A nanobody against a YCII-related domain-containing protein

A phenylalanine, its aromatic ring projecting from a helix among alanines and a proline, was the landmark of a site on a YCII-related domain-containing protein. A nanobody was varied against this target, each trial starting from the best design so far. All structures and outcomes described here were computed predictions, and none was verified by measurement.

Target sequence: MKYVIFYESAENVAAKAPAFFAEHVEHYEGYAADGRLVMIGTFADAQADGAMAIFTSREAAEEFVNNDPFVLNGVVSAWTIKEWNEALTGDGD

Starting nanobody sequence: QLQLVESGGGLVQAGGSMRLSCAASRNILLFLMGWHRQAPGKQRELVAKILGGYILYADSVKGRFTISRDNTKNTVYLQMNSLKVEDTAVYYCAAYDYREEETYWGQGTQVTVSS

Folding the sequences together gives this model.
């Protein structure tokens, strides 16, 4: 079970994002370092399709979005968290 | 230390197309990558920048130029279509490291658009 944040971009996202990018990277690197964040990125057209991030727990995803500089500073206009039942788990079990 | 090497410049007729490449000496995933240009007697100006899916173009090139990246090759591209004489300049690749607050520049590549 994974927890996926979907971000919707604010208007003019490419003009807004650079000012907060350093703080946003610092924010997500902490979650990546301890394994709570599995993947993060933007869709190819971030203005139209936004971004997503995949977490190992709902608690981590909720904490992340509530403290994300992109959310706090209006780079992201809305977000949702969806539960994801992964079908492929690799061989590592 | 990051090194950037541009290629793909040259002479092209107005209305033509050209693709510039910028090869980086290491992973560019977390860099704000961009293309700038400097025409004779003018200040260097932003053409396009890319940070993941966040892409910004100068108004003068919107709809004609496309910035893209290939992370597996540590390379950024500038596809230039519908070229105009006004696009004649030296084009520079730039990489901004937001953590070190440093900008790295390539040597530049000349683009000349003839009528």
């Amino acid at each position: 079970m994974k927890y996926v944040i979907f971000y919707e971009s604010a208007e003019n996202v490419a003009a807004k994002a650079p000012a907060f990018f350093a703080e946003h990277v610092e924010h997500y690197e902490g979650y990546a370092a301890d394994g709570r964040l599995v993947m993060i990125g933007t869709f190819a057209d971030a203005q139209a399709d936004g971004a997503m991030a995949i977490f190992t727990s709902r608690e981590a995803a909720e904490e992340f979005v509530n403290n994300d500089p992109f959310v706090l500073n209006g780079v992201v206009s809305a977000w949702t968290i969806k539960e994801w039942n992964e079908a492929l788990t690799g061989d590592g079990d | 230390q990051l090194q950037l090497v541009e290629s793909g410049g040259g002479l092209v007729q107005a209305g033509g197309s050209m693709r510039l490449s910028c090869a980086a000496s290491r992973n560019i995933l977390l860099f704000l990558m961009g293309w700038h240009r400097q025409a004779p007697g003018k200040q260097r100006e932003l053409v396009a920048k890319i940070l993941g899916g966040y892409i910004l173009y100068a108004d003068s090139v919107k709809g004609r130029f496309t910035i893209s990246r290939d992370n597996t090759k540590n390379t950024v591209y500038l596809q230039m279509n519908s070229l105009k004489v006004e696009d004649t300049a030296v084009y520079y690749c730039a990489a901004y490291d937001y953590r070190e607050e440093e900008t790295y520049w390539g040597q530049g590549t000349q683009v000349t658009v003839s009528s």

Residues were numbered sequentially along each chain, without an antibody numbering scheme. The starting design had no reliably predicted placement on the target.

The first trial introduced p.Leu51Asp into CDR2, the nanobody's second binding loop, and the binder was predicted to bind less readily. A hydrophobic side chain had become a charged one, but neither version could be placed with confidence, so contacts offered no explanation. The change was dropped.

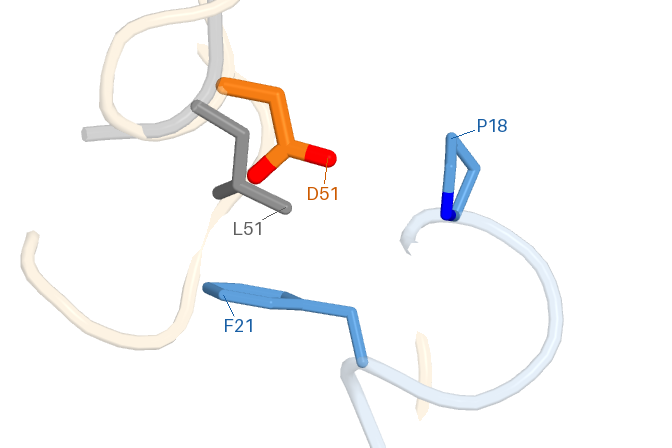
Binder change p.Leu51Asp, with the old side chain in gray, the new one in orange, and target Pro18 and Phe21 in blue. Only one of the repeated predictions is pictured each time, with dashes for its possible hydrogen bonds; the text counts only contacts that most of the models share.

The modelled effect of p.Gly53Asn with p.Tyr98Arg on binding was detrimental. CDR2 lost a flexible glycine and CDR3 exchanged an aromatic ring for a positive charge. The placement remained uncertain and neither change could be blamed alone, so the starting design stood.

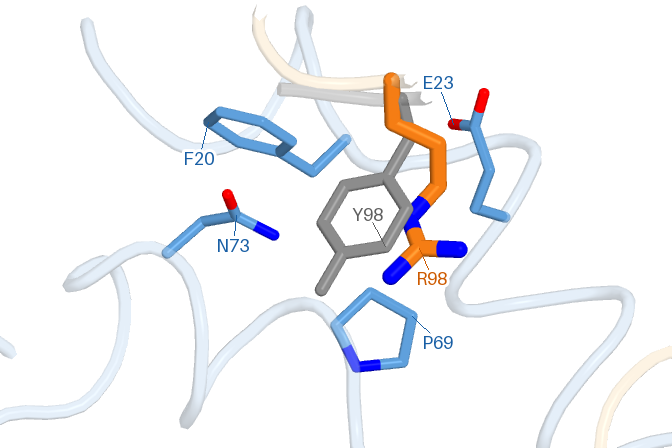
Binder change p.Tyr98Arg near target Phe20, Glu23, Pro69 and Asn73, with the old binder laid onto the new pose.

With p.Tyr54Val and p.Arg99Lys, predicted affinity fell below that of the starting design. The first replaced a CDR2 ring with a small branched side chain, while the second preserved a positive charge in CDR3. Again there were no dependable contacts to interpret, and both were discarded.

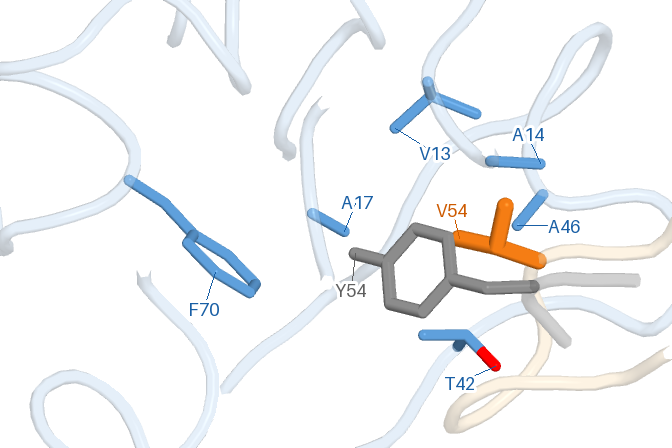
Binder change p.Tyr54Val with target Val13, Ala14, Ala17, Thr42, Ala46 and Phe70.

The p.Gly52Leu variant was predicted to bind far better. The nanobody now took a well-defined position, with the new CDR2 leucine resting against target Phe21 and Thr42. Leucine probably supplied a nonpolar surface suited to the phenyl ring and the threonine methyl group, and it may also have restrained the loop. This became the best design so far.

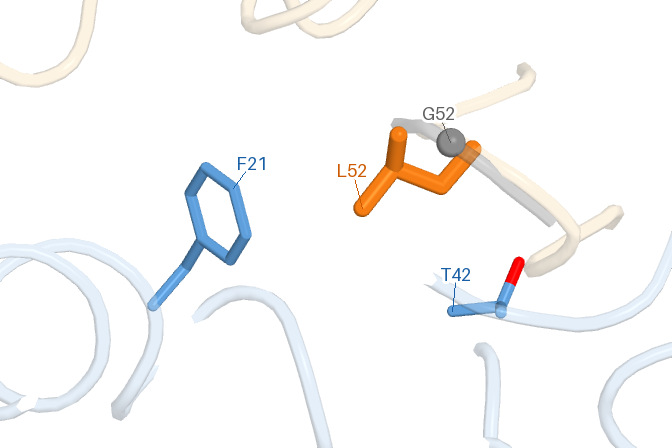
Binder change p.Gly52Leu with target Phe21 and Thr42.

Given p.Leu52Tyr, the binder was expected to bind less readily. Tyrosine met the same target residues as leucine, Phe21 and Thr42, so the contacts alone did not explain the loss. Its greater length or polar hydroxyl may have fitted poorly there. Leucine was kept.

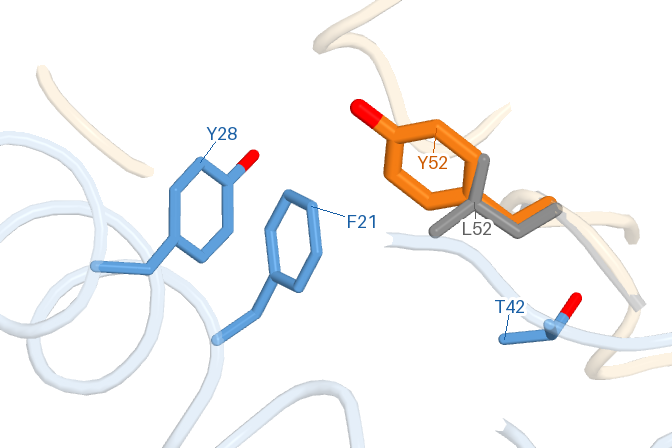
Binder change p.Leu52Tyr with target Phe21, Tyr28 and Thr42.

The computed effect of p.Leu51Arg with p.Leu52Asp on binding was strongly detrimental. Both leucines had lain against target Phe21, the second also reaching Thr42, and the variant lost its defined placement. Charged groups are costly to remove from water, which plausibly made them poor cover for this nonpolar patch. Neither change was retained.

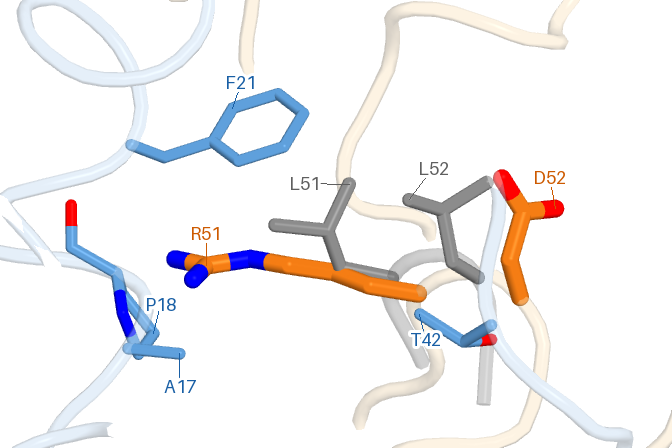
Binder changes p.Leu51Arg and p.Leu52Asp, laid onto the earlier design's pose, with target Ala17, Pro18, Phe21 and Thr42.

With p.Ile28Thr and p.Tyr98Glu, predicted affinity improved over the best design so far. Binder position 28, in CDR1, made no lasting target contact in either form. In CDR3, tyrosine had touched target Pro18, Phe21 and Ala22, whereas glutamate lay against Ala19 and Ala22. These contacts gave no evident reason for the gain, and credit could not be divided. Both changes were carried forward.

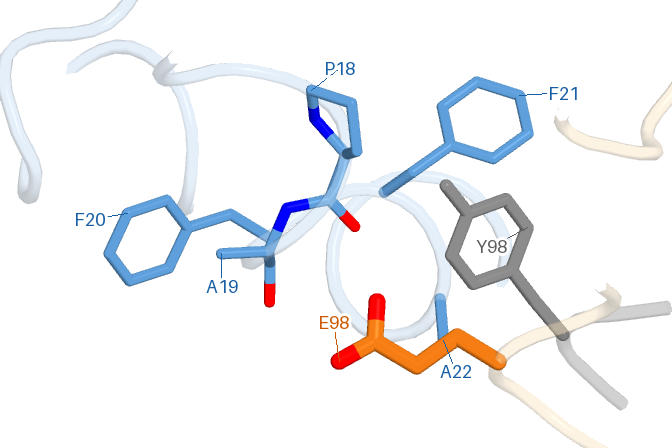
Binder change p.Tyr98Glu with target Pro18, Ala19, Phe20, Phe21 and Ala22.

The variant combining p.Gly53Leu and p.Ile55Val was predicted to bind far worse. The backbone of binder Gly53 had formed hydrogen bonds with target Thr42 and the backbone of target Ala46, while binder Ile55 had only grazed target Ala14 and Ala44. The variant could not be placed reliably and was set aside. A side chain at position 53 may have obstructed the close backbone approach, although this trial did not isolate it.

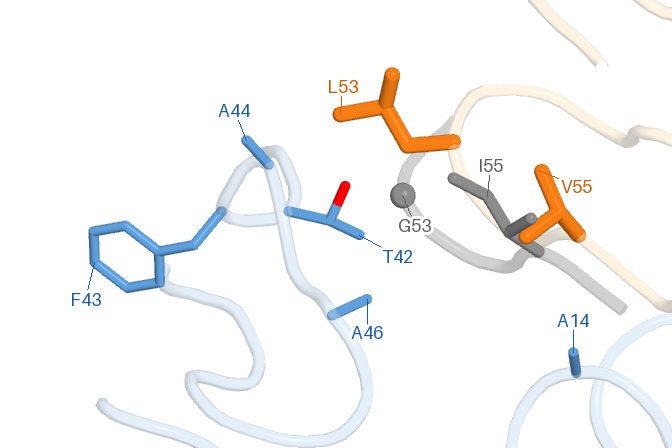
Binder changes p.Gly53Leu and p.Ile55Val with target Ala14, Thr42, Phe43, Ala44 and Ala46.

When p.Leu52Tyr was tried on the updated design, the binder was predicted to bind much less readily. This time tyrosine kept the contact with target Phe21 but lost the one with Thr42, again suggesting a poorer fit between the two. Leucine stayed.

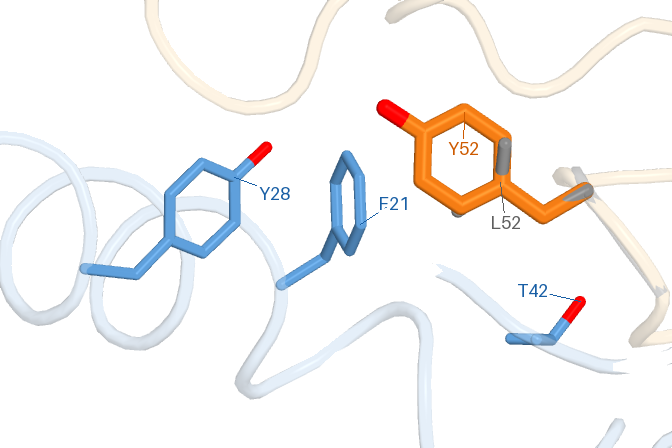
Binder change p.Leu52Tyr beside target Phe21, Tyr28 and Thr42.

The modelled effect of p.Leu52Phe with p.Arg99Ser on binding was roughly neutral. Phenylalanine preserved the contacts with target Phe21 and Thr42, while serine gave up the arginine's salt bridge to target Glu29 and found no steady partner. Unless the changes offset each other, position 52 tolerated a ring without a hydroxyl and the salt bridge contributed little. The best design so far was unchanged.

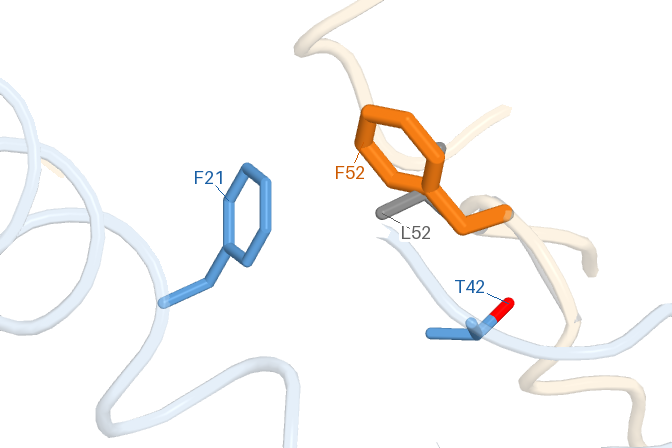
Binder change p.Leu52Phe with target Phe21 and Thr42.

With p.Leu56Asp and p.Glu98Phe, predicted affinity rose far above that of the best design so far. Aspartate in CDR2 touched target Ala14, as leucine had. In CDR3, phenylalanine moved the contact from target Ala19 and Ala22 to Pro18 and Phe21. Aromatic rings pair well with proline and with one another, which offered a plausible explanation, although the aspartate could also have contributed. Both changes were adopted.

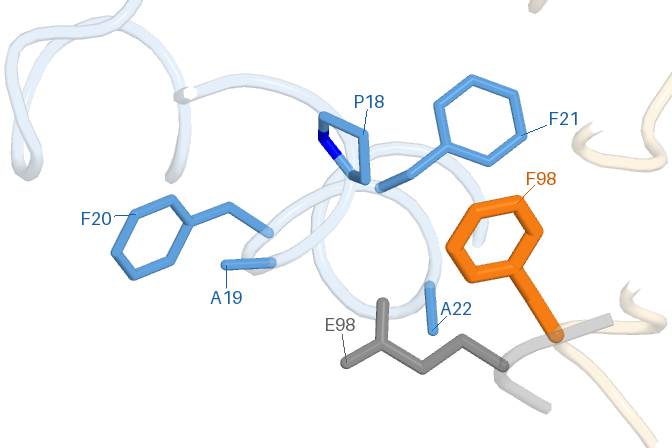
Binder change p.Glu98Phe with target Pro18, Ala19, Phe20, Phe21 and Ala22.

The p.Tyr54Pro variant was expected to bind far worse. The CDR2 tyrosine had nestled among target Val13, Ala14, Ala17, Thr42, Ala46 and Phe70, whereas proline merely brushed Ala14. The nanobody shifted, bringing its Leu51 and Leu52 against target Ala17 and its Ile55 against target Ala14. Binder Leu52 left target Phe21 and Thr42, and binder Gly53 lost its hydrogen bond to that threonine. Removing the ring probably emptied a largely nonpolar hollow, and proline may also have distorted the loop. Tyrosine was retained.

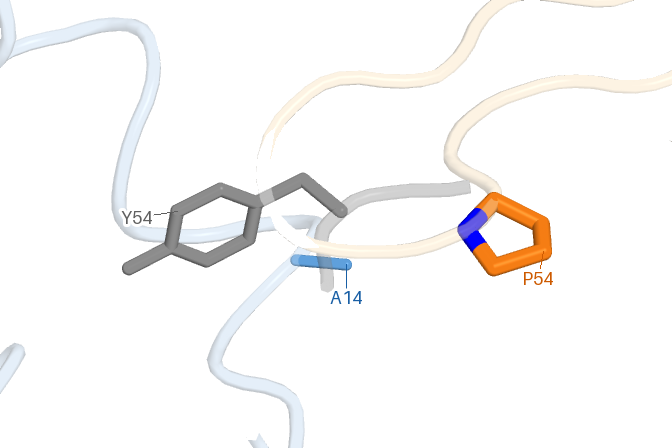
Binder change p.Tyr54Pro near target Ala14, with the old binder laid onto the new pose.

Carrying p.Gly53Asn alone, the binder was predicted to bind much less readily. Asparagine formed hydrogen bonds to target Thr42 and to the backbone of Thr42 and Phe43, and it leaned on target Phe43 and Ala44. However, the backbone hydrogen bond to target Ala46 disappeared, binder Leu52 lost touch with target Thr42, and binder Arg99 lost its salt bridge to target Glu29. The new contacts apparently could not replace the close fit that glycine allowed, and the change was dropped.

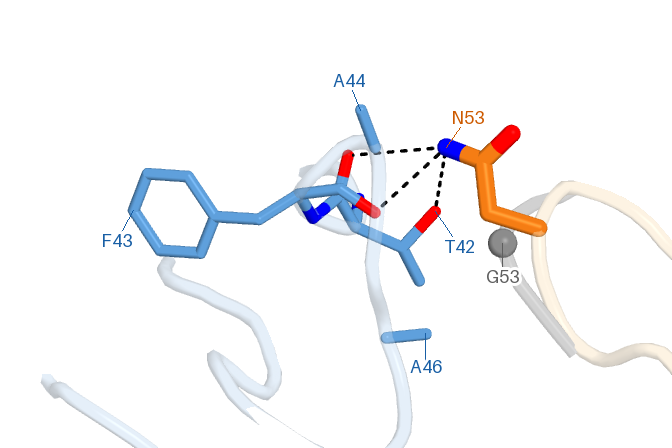
Binder change p.Gly53Asn with target Thr42, Phe43, Ala44 and Ala46.

The computed effect of p.Leu30Ile with p.Leu52Tyr on binding was strongly detrimental. In CDR1, leucine had rested on target Phe21, which isoleucine, branching nearer the backbone, scarcely reached. Tyrosine kept the contacts with target Phe21 and Thr42. Since tyrosine had already fared poorly alone, the cost of isoleucine remained uncertain. Both leucines stayed.

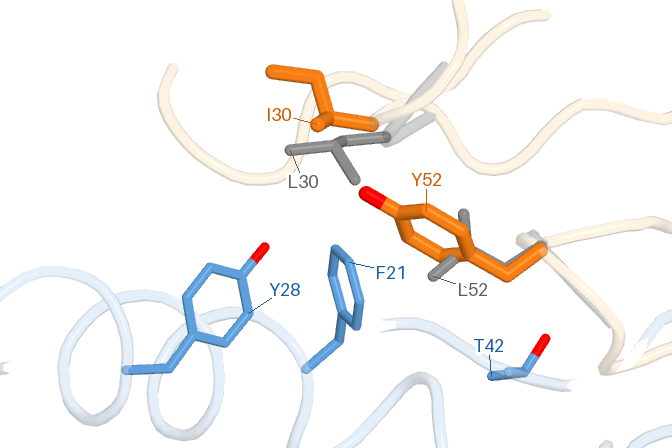
Binder changes p.Leu52Tyr and p.Leu30Ile with target Phe21, Tyr28 and Thr42.

With p.Leu32Trp and p.Leu51Val, predicted affinity fell far below that of the best design so far. Tryptophan in CDR1 still touched target Pro18, and valine still touched target Phe21, but binder Phe98 moved off target Pro18 and onto Ala22 and Val25. The bulky indole may have displaced it, or the shorter valine may have fitted less snugly. Neither change was kept.

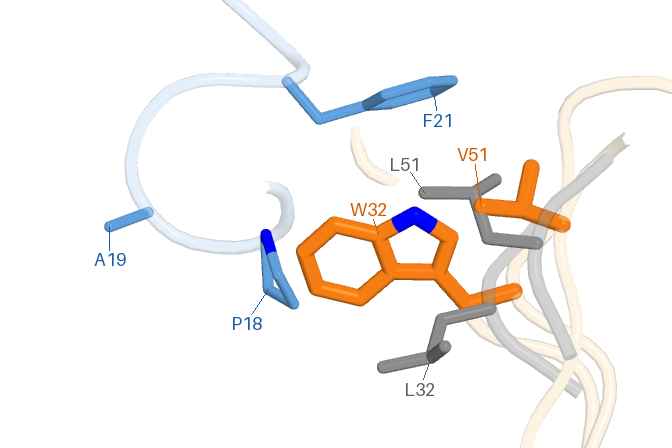
Binder changes p.Leu32Trp and p.Leu51Val with target Pro18, Ala19 and Phe21.

The variant with p.Lys49Arg and p.Gly53Asn was predicted to bind far worse. Arginine in CDR2, like lysine, only skimmed target Ala14, Ala15 and Pro18. Asparagine again made hydrogen bonds to target Thr42 and Phe43 and touched Ala44, while the backbone bond to Ala46 was lost. Given its result alone, asparagine was the likelier cause. The pair was discarded.

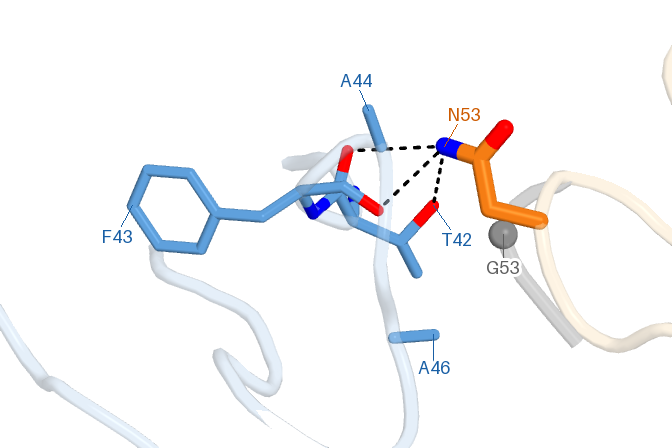
Binder change p.Gly53Asn beside target Thr42, Phe43, Ala44 and Ala46.

Bearing p.Leu51Val and p.Ile55Tyr, the binder was expected to bind much less readily. Valine maintained contact with target Phe21. Where isoleucine had lightly touched target Ala14 and Ala44, tyrosine lay against Asp45 and Gln47, hydrogen bonding to the former and, through backbone, to the latter. Meanwhile binder Tyr54 lost contact with target Ala14. That disturbance or the smaller valine may have outweighed the added bonds, and neither change was adopted.

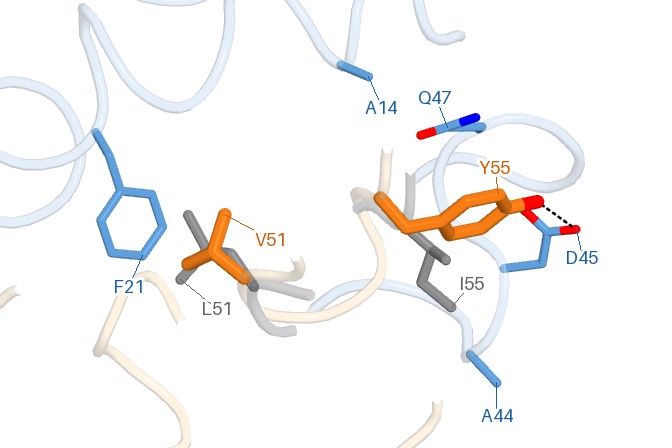
Binder changes p.Ile55Tyr and p.Leu51Val with target Ala14, Phe21, Ala44, Asp45 and Gln47.

The best design overall differed from the start by p.Ile28Thr, p.Gly52Leu, p.Leu56Asp and p.Tyr98Phe. It had a confidently modelled interface and was predicted to bind far better than the starting nanobody.

Final sequence: QLQLVESGGGLVQAGGSMRLSCAASRNTLLFLMGWHRQAPGKQRELVAKILLGYIDYADSVKGRFTISRDNTKNTVYLQMNSLKVEDTAVYYCAAYDFREEETYWGQGTQVTVSS

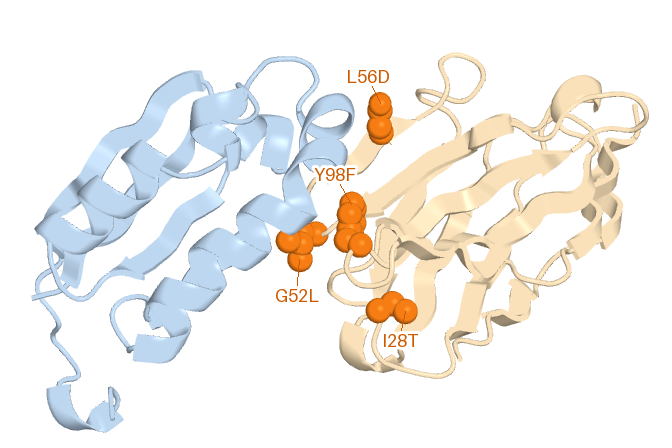
The whole final complex, with the target in pale blue, the binder in pale orange and the side chains that differ from the start as orange spheres.

The predictions favored a binder that surrounded target Phe21 and Pro18 with nonpolar side chains: leucines at binder positions 30, 32, 51 and 52, and phenylalanine at 98. Leucine at 52 was the only gain traced to a single change, and phenylalanine appeared tolerable there. They also favored glycine at binder position 53, for backbone hydrogen bonds to target Thr42 and Ala46, and tyrosine at 54, to fill the space beside target Val13 and Phe70. Binder Thr28, Asp56 and Phe98 each arrived with another change, so their separate worth was unresolved, and the salt bridge from binder Arg99 seemed dispensable.

The predictions disfavored tyrosine at binder position 52, the side chains tried at 53, proline at 54 and aspartate at 51. Paired changes also cast doubt on charge at 52, on valine or isoleucine in place of the leucines around target Phe21, and on added bulk at binder positions 32 and 55. At this site, they favored a close nonpolar fit and an undisturbed CDR2 backbone over additional hydrogen bonds.